Researcher: The site on this endonuclease domain-containing protein from Micrococcales is mostly helical, with alanines, leucines and glycines among a few polar side chains. How does a binder grip a surface with so few chemical handles?

The target is MESRARLHFGRAGLPEPELNAEVFAEDGNFVARADFLWRDARVIVEYEGDHHRTDRRQWQSDIQRTRLLESLGWRVLRITAADLRGSALTRLLAELAALLG

Our 93-residue starting minibinder is HDNKFFEKILKILDKELEKVLENKDEYDETTYKKVLKILAEILEEFKKKDEDAPEDIEILIQFLRRHADTGSIRDFLTVLTIVKYAIEEMMDQ

Modeller: All structures and outcomes here are computational predictions, judged at the interface rather than measured. The binder uses its third and fourth helices. From the third, Glu55, Asp56, Ile59, Leu60 and Phe63 cover the target's Ser87, Thr90, Arg91, Ala94 and Ala97. From the fourth, Thr81, Ile82 and Tyr85 meet the target's His8, Arg11, Ala12 and Leu93. Each variant is compared with the working design, the best so far.

Researcher: Does E55I+R66I, in the third helix, tighten or loosen the modelled complex?

Modeller: It loosens it greatly, leaving no reliable pose. Glu55 hydrogen-bonds to target Ser87 and forms a salt bridge with Arg91, and isoleucine can do neither. Binder Arg66 only grazes the target, so I suspect position 55.

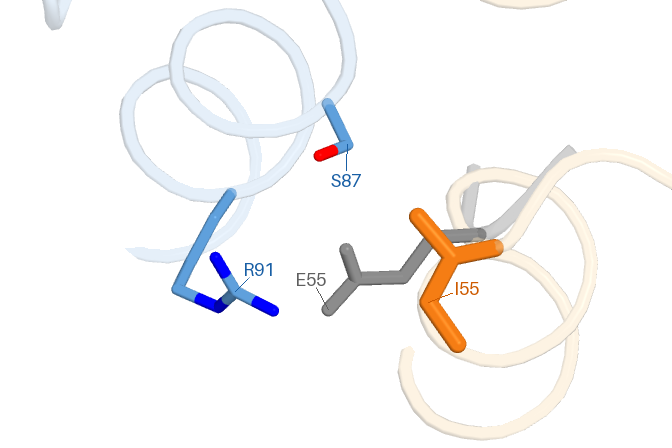
E55I, laid onto the earlier pose, near Ser87 and Arg91, with old side chains gray, new ones orange and target residues blue. Here and below, any dashes link polar atoms that lie close in one sampled model; the text follows the consensus of the predictions, so the two can differ.

Researcher: If I82V+A86T, in the fourth helix, were the only difference, would predicted binding stay the same?

Modeller: No, it would increase, so this becomes the working design. Val82 keeps the packing on target Ala12 and Leu93 and adds a backbone-to-backbone hydrogen bond with Ala12. Thr86 rests on target Thr90, which alanine scarcely reaches, and binder Thr81 picks up Gly13. Trimming one side chain while enlarging another may seat the helix better.

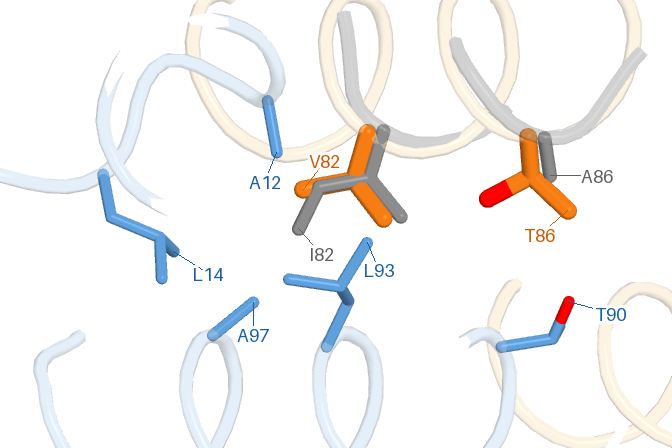
I82V+A86T with target Ala12, Thr90 and Leu93.

Researcher: Is D56E+D75L likely to strengthen binding?

Modeller: Yes, it is predicted to, and both mutations stay. The longer Glu56 keeps its packing on target Ser87 and Thr90, reaches Gly86, and hydrogen-bonds to the Ser87 backbone instead of Thr90. In the fourth helix, Leu75 lies against the target's terminal Gly101 as aspartate does, but without a charge. Either could account for the gain.

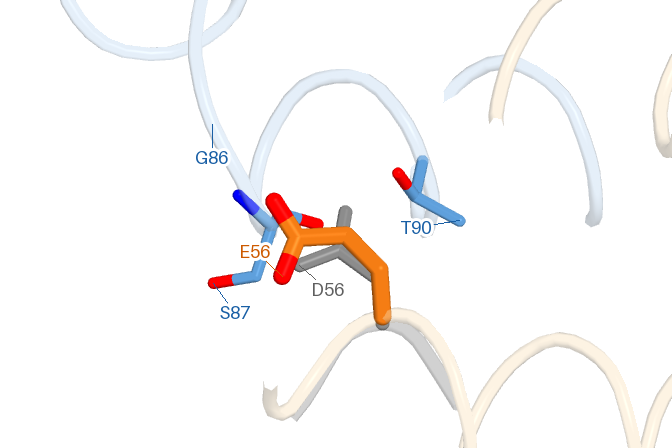
D56E with target Gly86, Ser87 and Thr90.

Researcher: Is it fair to say E56R+L60Q outperforms the working design?

Modeller: No, it falls far short in the prediction, with no dependable pose. Arginine reverses the charge beside target Ser87, and glutamine puts a polar amide where Leu60 covers Thr90. Both changes could disrupt this patch.

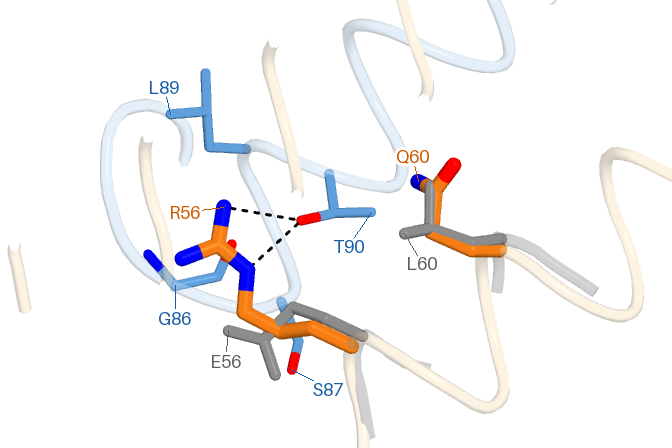
E56R+L60Q with target Gly86, Ser87 and Thr90.

Researcher: Is binding impaired by R74Q+T78N, in the fourth helix?

Modeller: Not at all; predicted binding improves, and we carry both forward. Arg74 and Thr78 only brush the target, whereas Gln74 settles on Gly101, and Asn78 packs against Leu14 and Ala97 and hydrogen-bonds to the Ala97 backbone. An amide plausibly suits a spot where small side chains leave backbone accessible. Binder Thr81 and Val82 lose their packing on target Ala12, though Thr81 now hydrogen-bonds to its backbone.

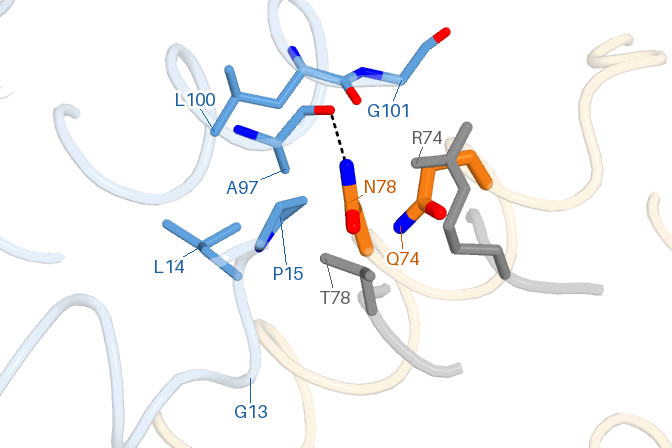
R74Q+T78N with target Leu14, Ala97 and Gly101.

Researcher: Could L60M+V82I cost the binder some grip?

Modeller: Yes, the modelled grip loosens sharply. Met60 adds target Ala94 and Ile82 regains Ala12, but Leu75 leaves Gly101, and Asn78 loses both Leu14 and its hydrogen bond to Ala97. The reshaped side chains may prop the fourth helix away from the target.

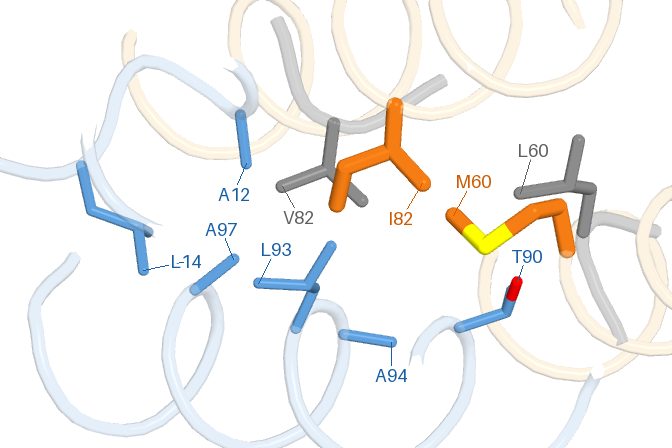
L60M+V82I with target Ala12, Thr90, Leu93 and Ala94.

Researcher: Does E56Q+F63W make the computed complex tighter or looser?

Modeller: Much looser, and the contacts don't explain it. Gln56 packs where glutamate does, while Trp63 keeps target Ala94 and Ala97 and even hydrogen-bonds to the Ala94 backbone. The lost charge or the larger ring might be responsible.

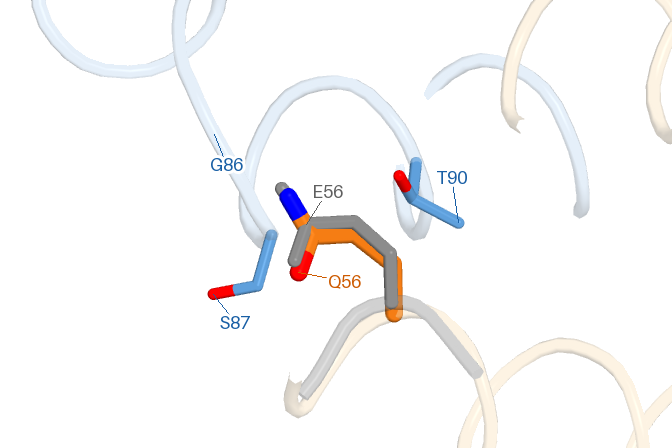
E56Q with target Gly86, Ser87 and Thr90.

Researcher: With F63R+Q74K as the only change, would binding hold steady?

Modeller: No, it is expected to drop steeply, and no convincing pose emerges. Phe63 lays a nonpolar ring over target Ala94 and Ala97, whose methyl groups offer arginine no charge partner. Lysine adds another positive charge where Gln74 meets Gly101, so the blame may be shared.

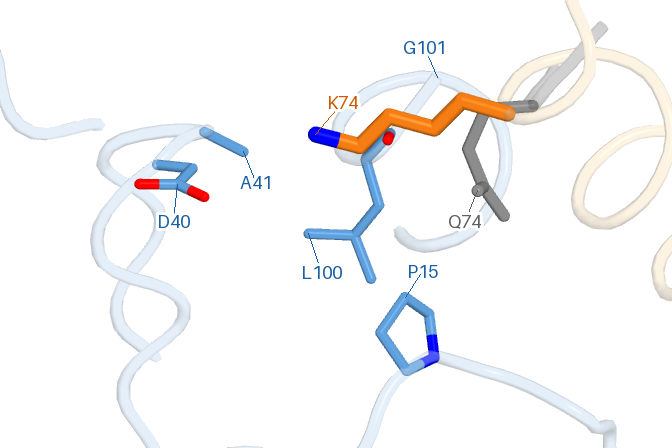
Q74K with target Pro15, Leu100 and Gly101.

Researcher: Is I59D+Y85T likely to make binding stronger?

Modeller: No, it probably weakens it severely, as the model cannot place the binder with confidence. Ile59 spans target Ser87, Thr90 and Arg91, while Tyr85 hydrogen-bonds to His8 and lies across Arg11, Ala12 and Leu93. These shorter, polar replacements presumably strip packing from both helices at once.

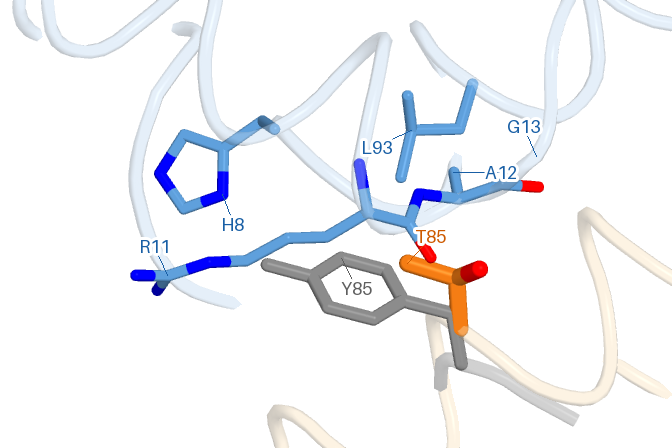
Y85T, laid onto the earlier pose, near target His8, Arg11, Ala12 and Leu93.

Researcher: Would you say E55N+Q74V beats the working design?

Modeller: No, its predicted binding is far poorer. Val74 still contacts target Gly101, but the shorter, neutral Asn55 only skims Ser87, losing both the hydrogen bond and the salt bridge with Arg91. That loss is the likelier cause.

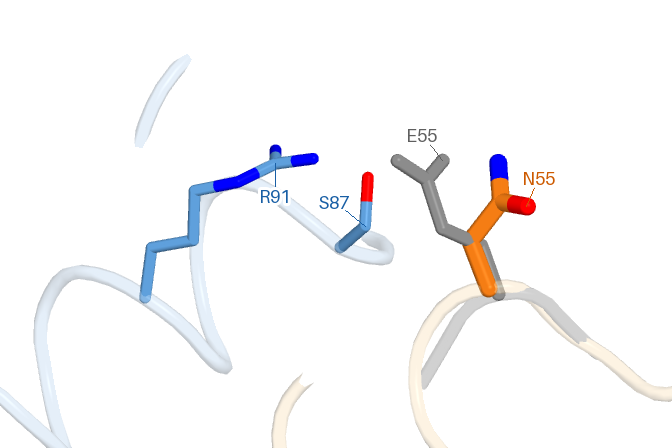
E55N with target Ser87 and Arg91.

Researcher: Does binding suffer with E56N+S72Y?

Modeller: Yes, heavily, in the prediction. Asn56 hydrogen-bonds to target Thr90, but its packing shrinks to Ser87 alone. In the binder's loop, Ser72 grazes Gly101, whereas tyrosine finds no lasting contact. Asparagine may lack the reach or the charge that suits position 56.

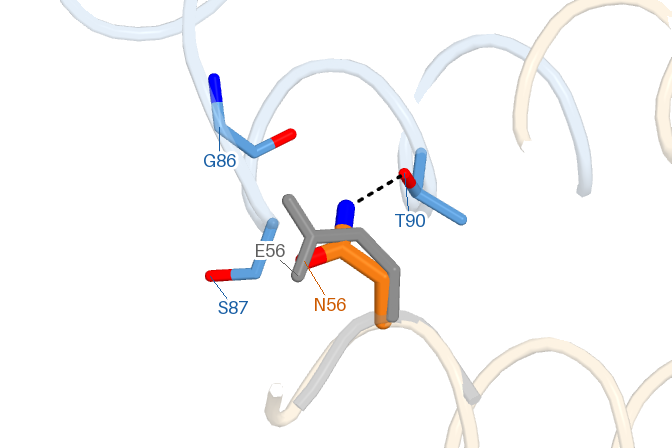
E56N with target Gly86, Ser87 and Thr90.

Researcher: Might E55D+Y85F relax the binder's hold?

Modeller: Yes, the computed hold weakens, though less than in the earlier losses. Asp55 keeps the charge but seems too short, missing target Arg91 and hardly meeting Ser87. Phe85 adds packing on target Leu89 but has no hydroxyl for His8. Binder Glu56 also leaves Thr90, and a new salt bridge from binder Glu89 to target Arg11 doesn't make up the difference.

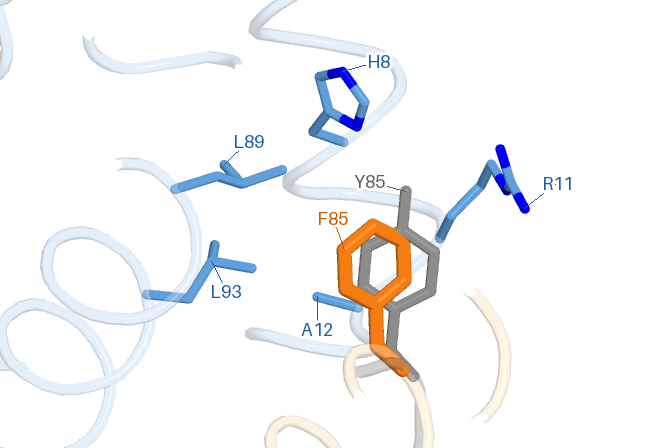
Y85F with target His8, Arg11, Leu89 and Leu93.

Researcher: In the model, does E55Y+I59V firm up or slacken the complex?

Modeller: It slackens it drastically, and the pose becomes uncertain. Tyrosine cannot form Glu55's salt bridge with target Arg91, and valine has one carbon fewer than Ile59 to pack on that same patch. The two losses may compound.

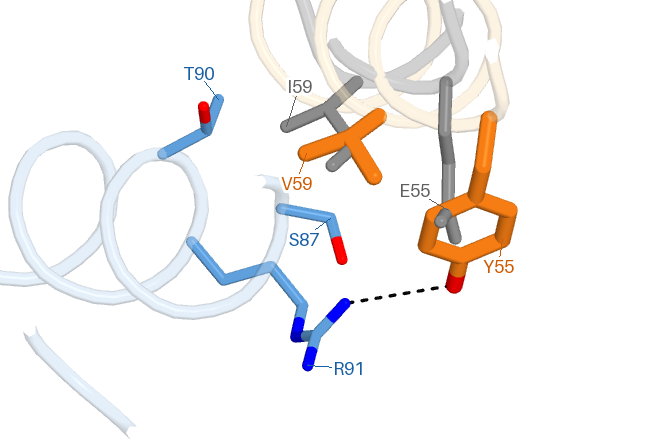
E55Y+I59V with target Ser87, Thr90 and Arg91.

Researcher: If only E55N+I59Y changed, would binding be the same?

Modeller: No, predicted binding falls a long way, without a trustworthy pose. Asparagine again removes the charge facing target Arg91, and a tyrosine ring may crowd Ile59's place against Ser87, Thr90 and Arg91. With position 55 changed too, that crowding remains a guess.

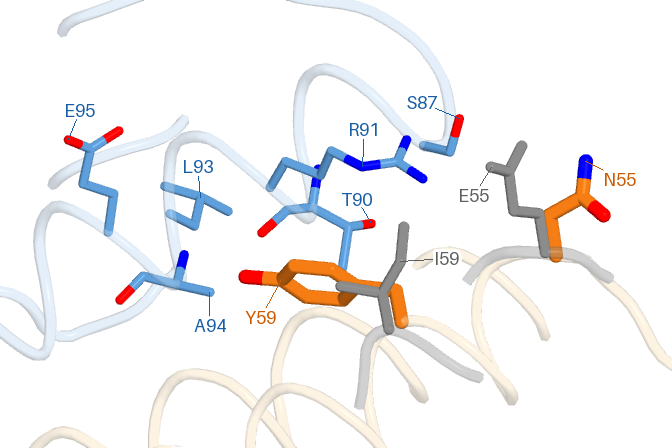
E55N+I59Y, laid onto the earlier pose, near target Ser87, Thr90 and Arg91.

Researcher: Should we expect stronger binding from E56Y+Q74V?

Modeller: No, expect it to be much weaker. Tyr56 keeps only target Thr90, giving up Gly86 and Ser87, so a bulky ring seems ill suited there. Val74 retains Gly101, but nearby Asn78 loses target Leu14, so either end of the interface could be at fault.

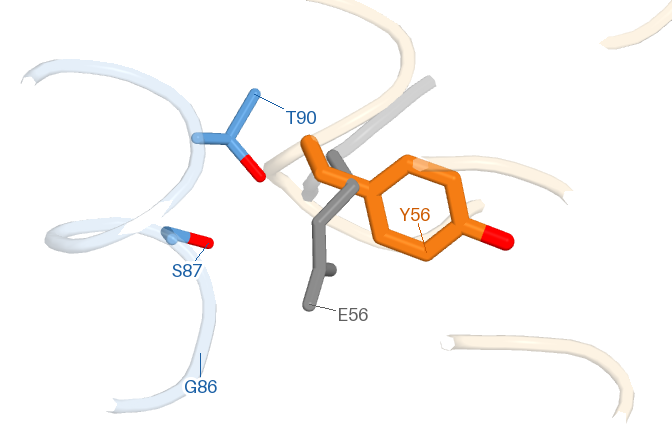
E56Y with target Gly86, Ser87 and Thr90.

Researcher: Is it true that E56M+L60Q does better than the working design?

Modeller: No, it is predicted to do far worse, with no credible pose. Methionine has length but no carboxylate to offer near target Ser87, and glutamine again replaces the nonpolar cover on Thr90. Both L60Q variants also lose Glu56, so the effects can't be separated.

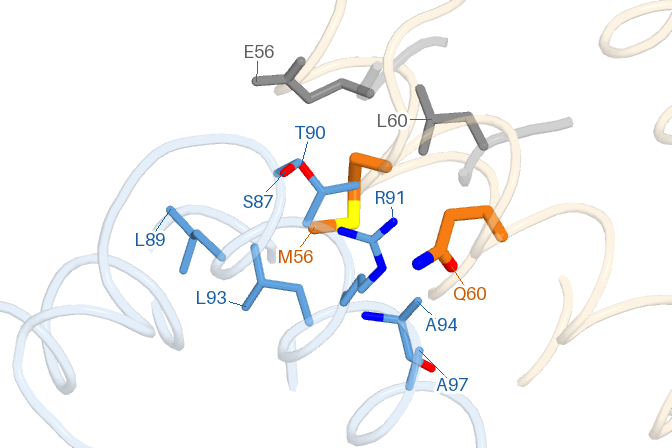
E56M+L60Q, laid onto the earlier pose, near target Ser87 and Thr90.

Researcher: Is binding harmed by T81S+E89L, in the fourth helix?

Modeller: Not at all; it is enhanced in the model, and this becomes the working design. The contacts give no clear reason. Ser81 only brushes target Ala12 and Gly13, giving up threonine's hydrogen bond and packing. The binder's Leu89 just grazes the target's Leu89, where glutamate has no stable contact.

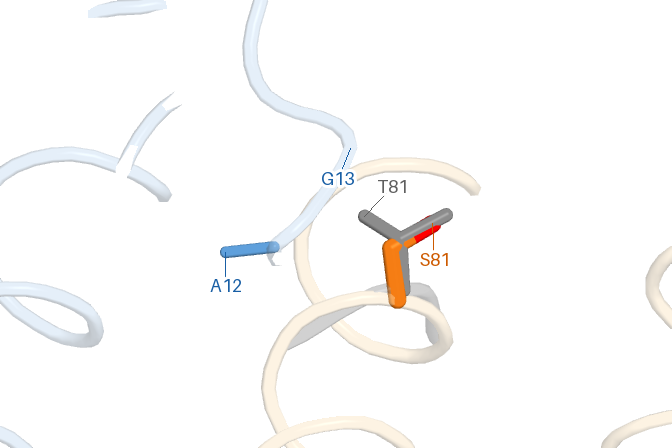
T81S with target Ala12 and Gly13.

Researcher: Which design comes out best overall?

Modeller: That one, carrying D56E+R74Q+D75L+T78N+T81S+I82V+A86T+E89L. Its predicted binding is far better than the start's, with a confidently modelled interface in which binder His67 and Leu75 also rest on target Ala98.

Its sequence is HDNKFFEKILKILDKELEKVLENKDEYDETTYKKVLKILAEILEEFKKKDEDAPEEIEILIQFLRRHADTGSIQLFLNVLSVVKYTIELMMDQ

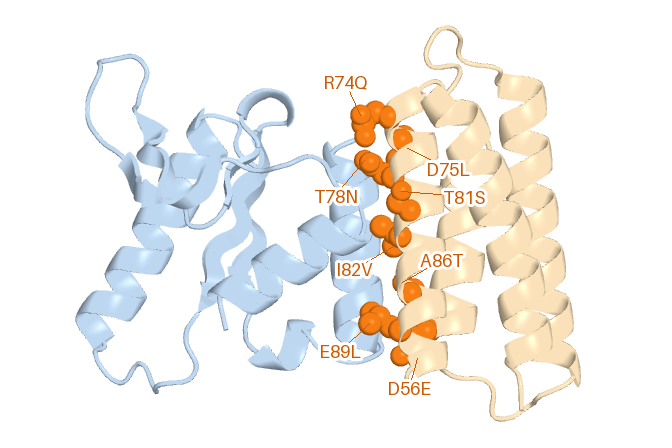
The whole final complex, target pale blue and binder pale orange, with side chains that differ from the start as orange spheres.

Researcher: So what does this target want from a binder?

Modeller: Since the mutations come in pairs, single positions are inferences. On the third helix, the predictions favor Glu55, long enough to bridge to target Arg91, and an acid at 56, preferably glutamate, beside Ser87. They favor nonpolar Ile59, Leu60 and Phe63 along the target's stretch from Thr90 to Ala97.

On the fourth helix, they favor Gln74 and Leu75 against target Gly101, the amide of Asn78 at the Ala97 backbone, compact Val82 and Thr86 on Leu93 and Thr90, and Tyr85 with its hydroxyl at His8. Ser81 and Leu89 belong to the best design, though they contact little.

Avoid shortening position 55, removing either acid, putting polar or charged groups on the third helix's nonpolar face, or adding bulk just to gain contacts, which can come at the expense of the fit elsewhere.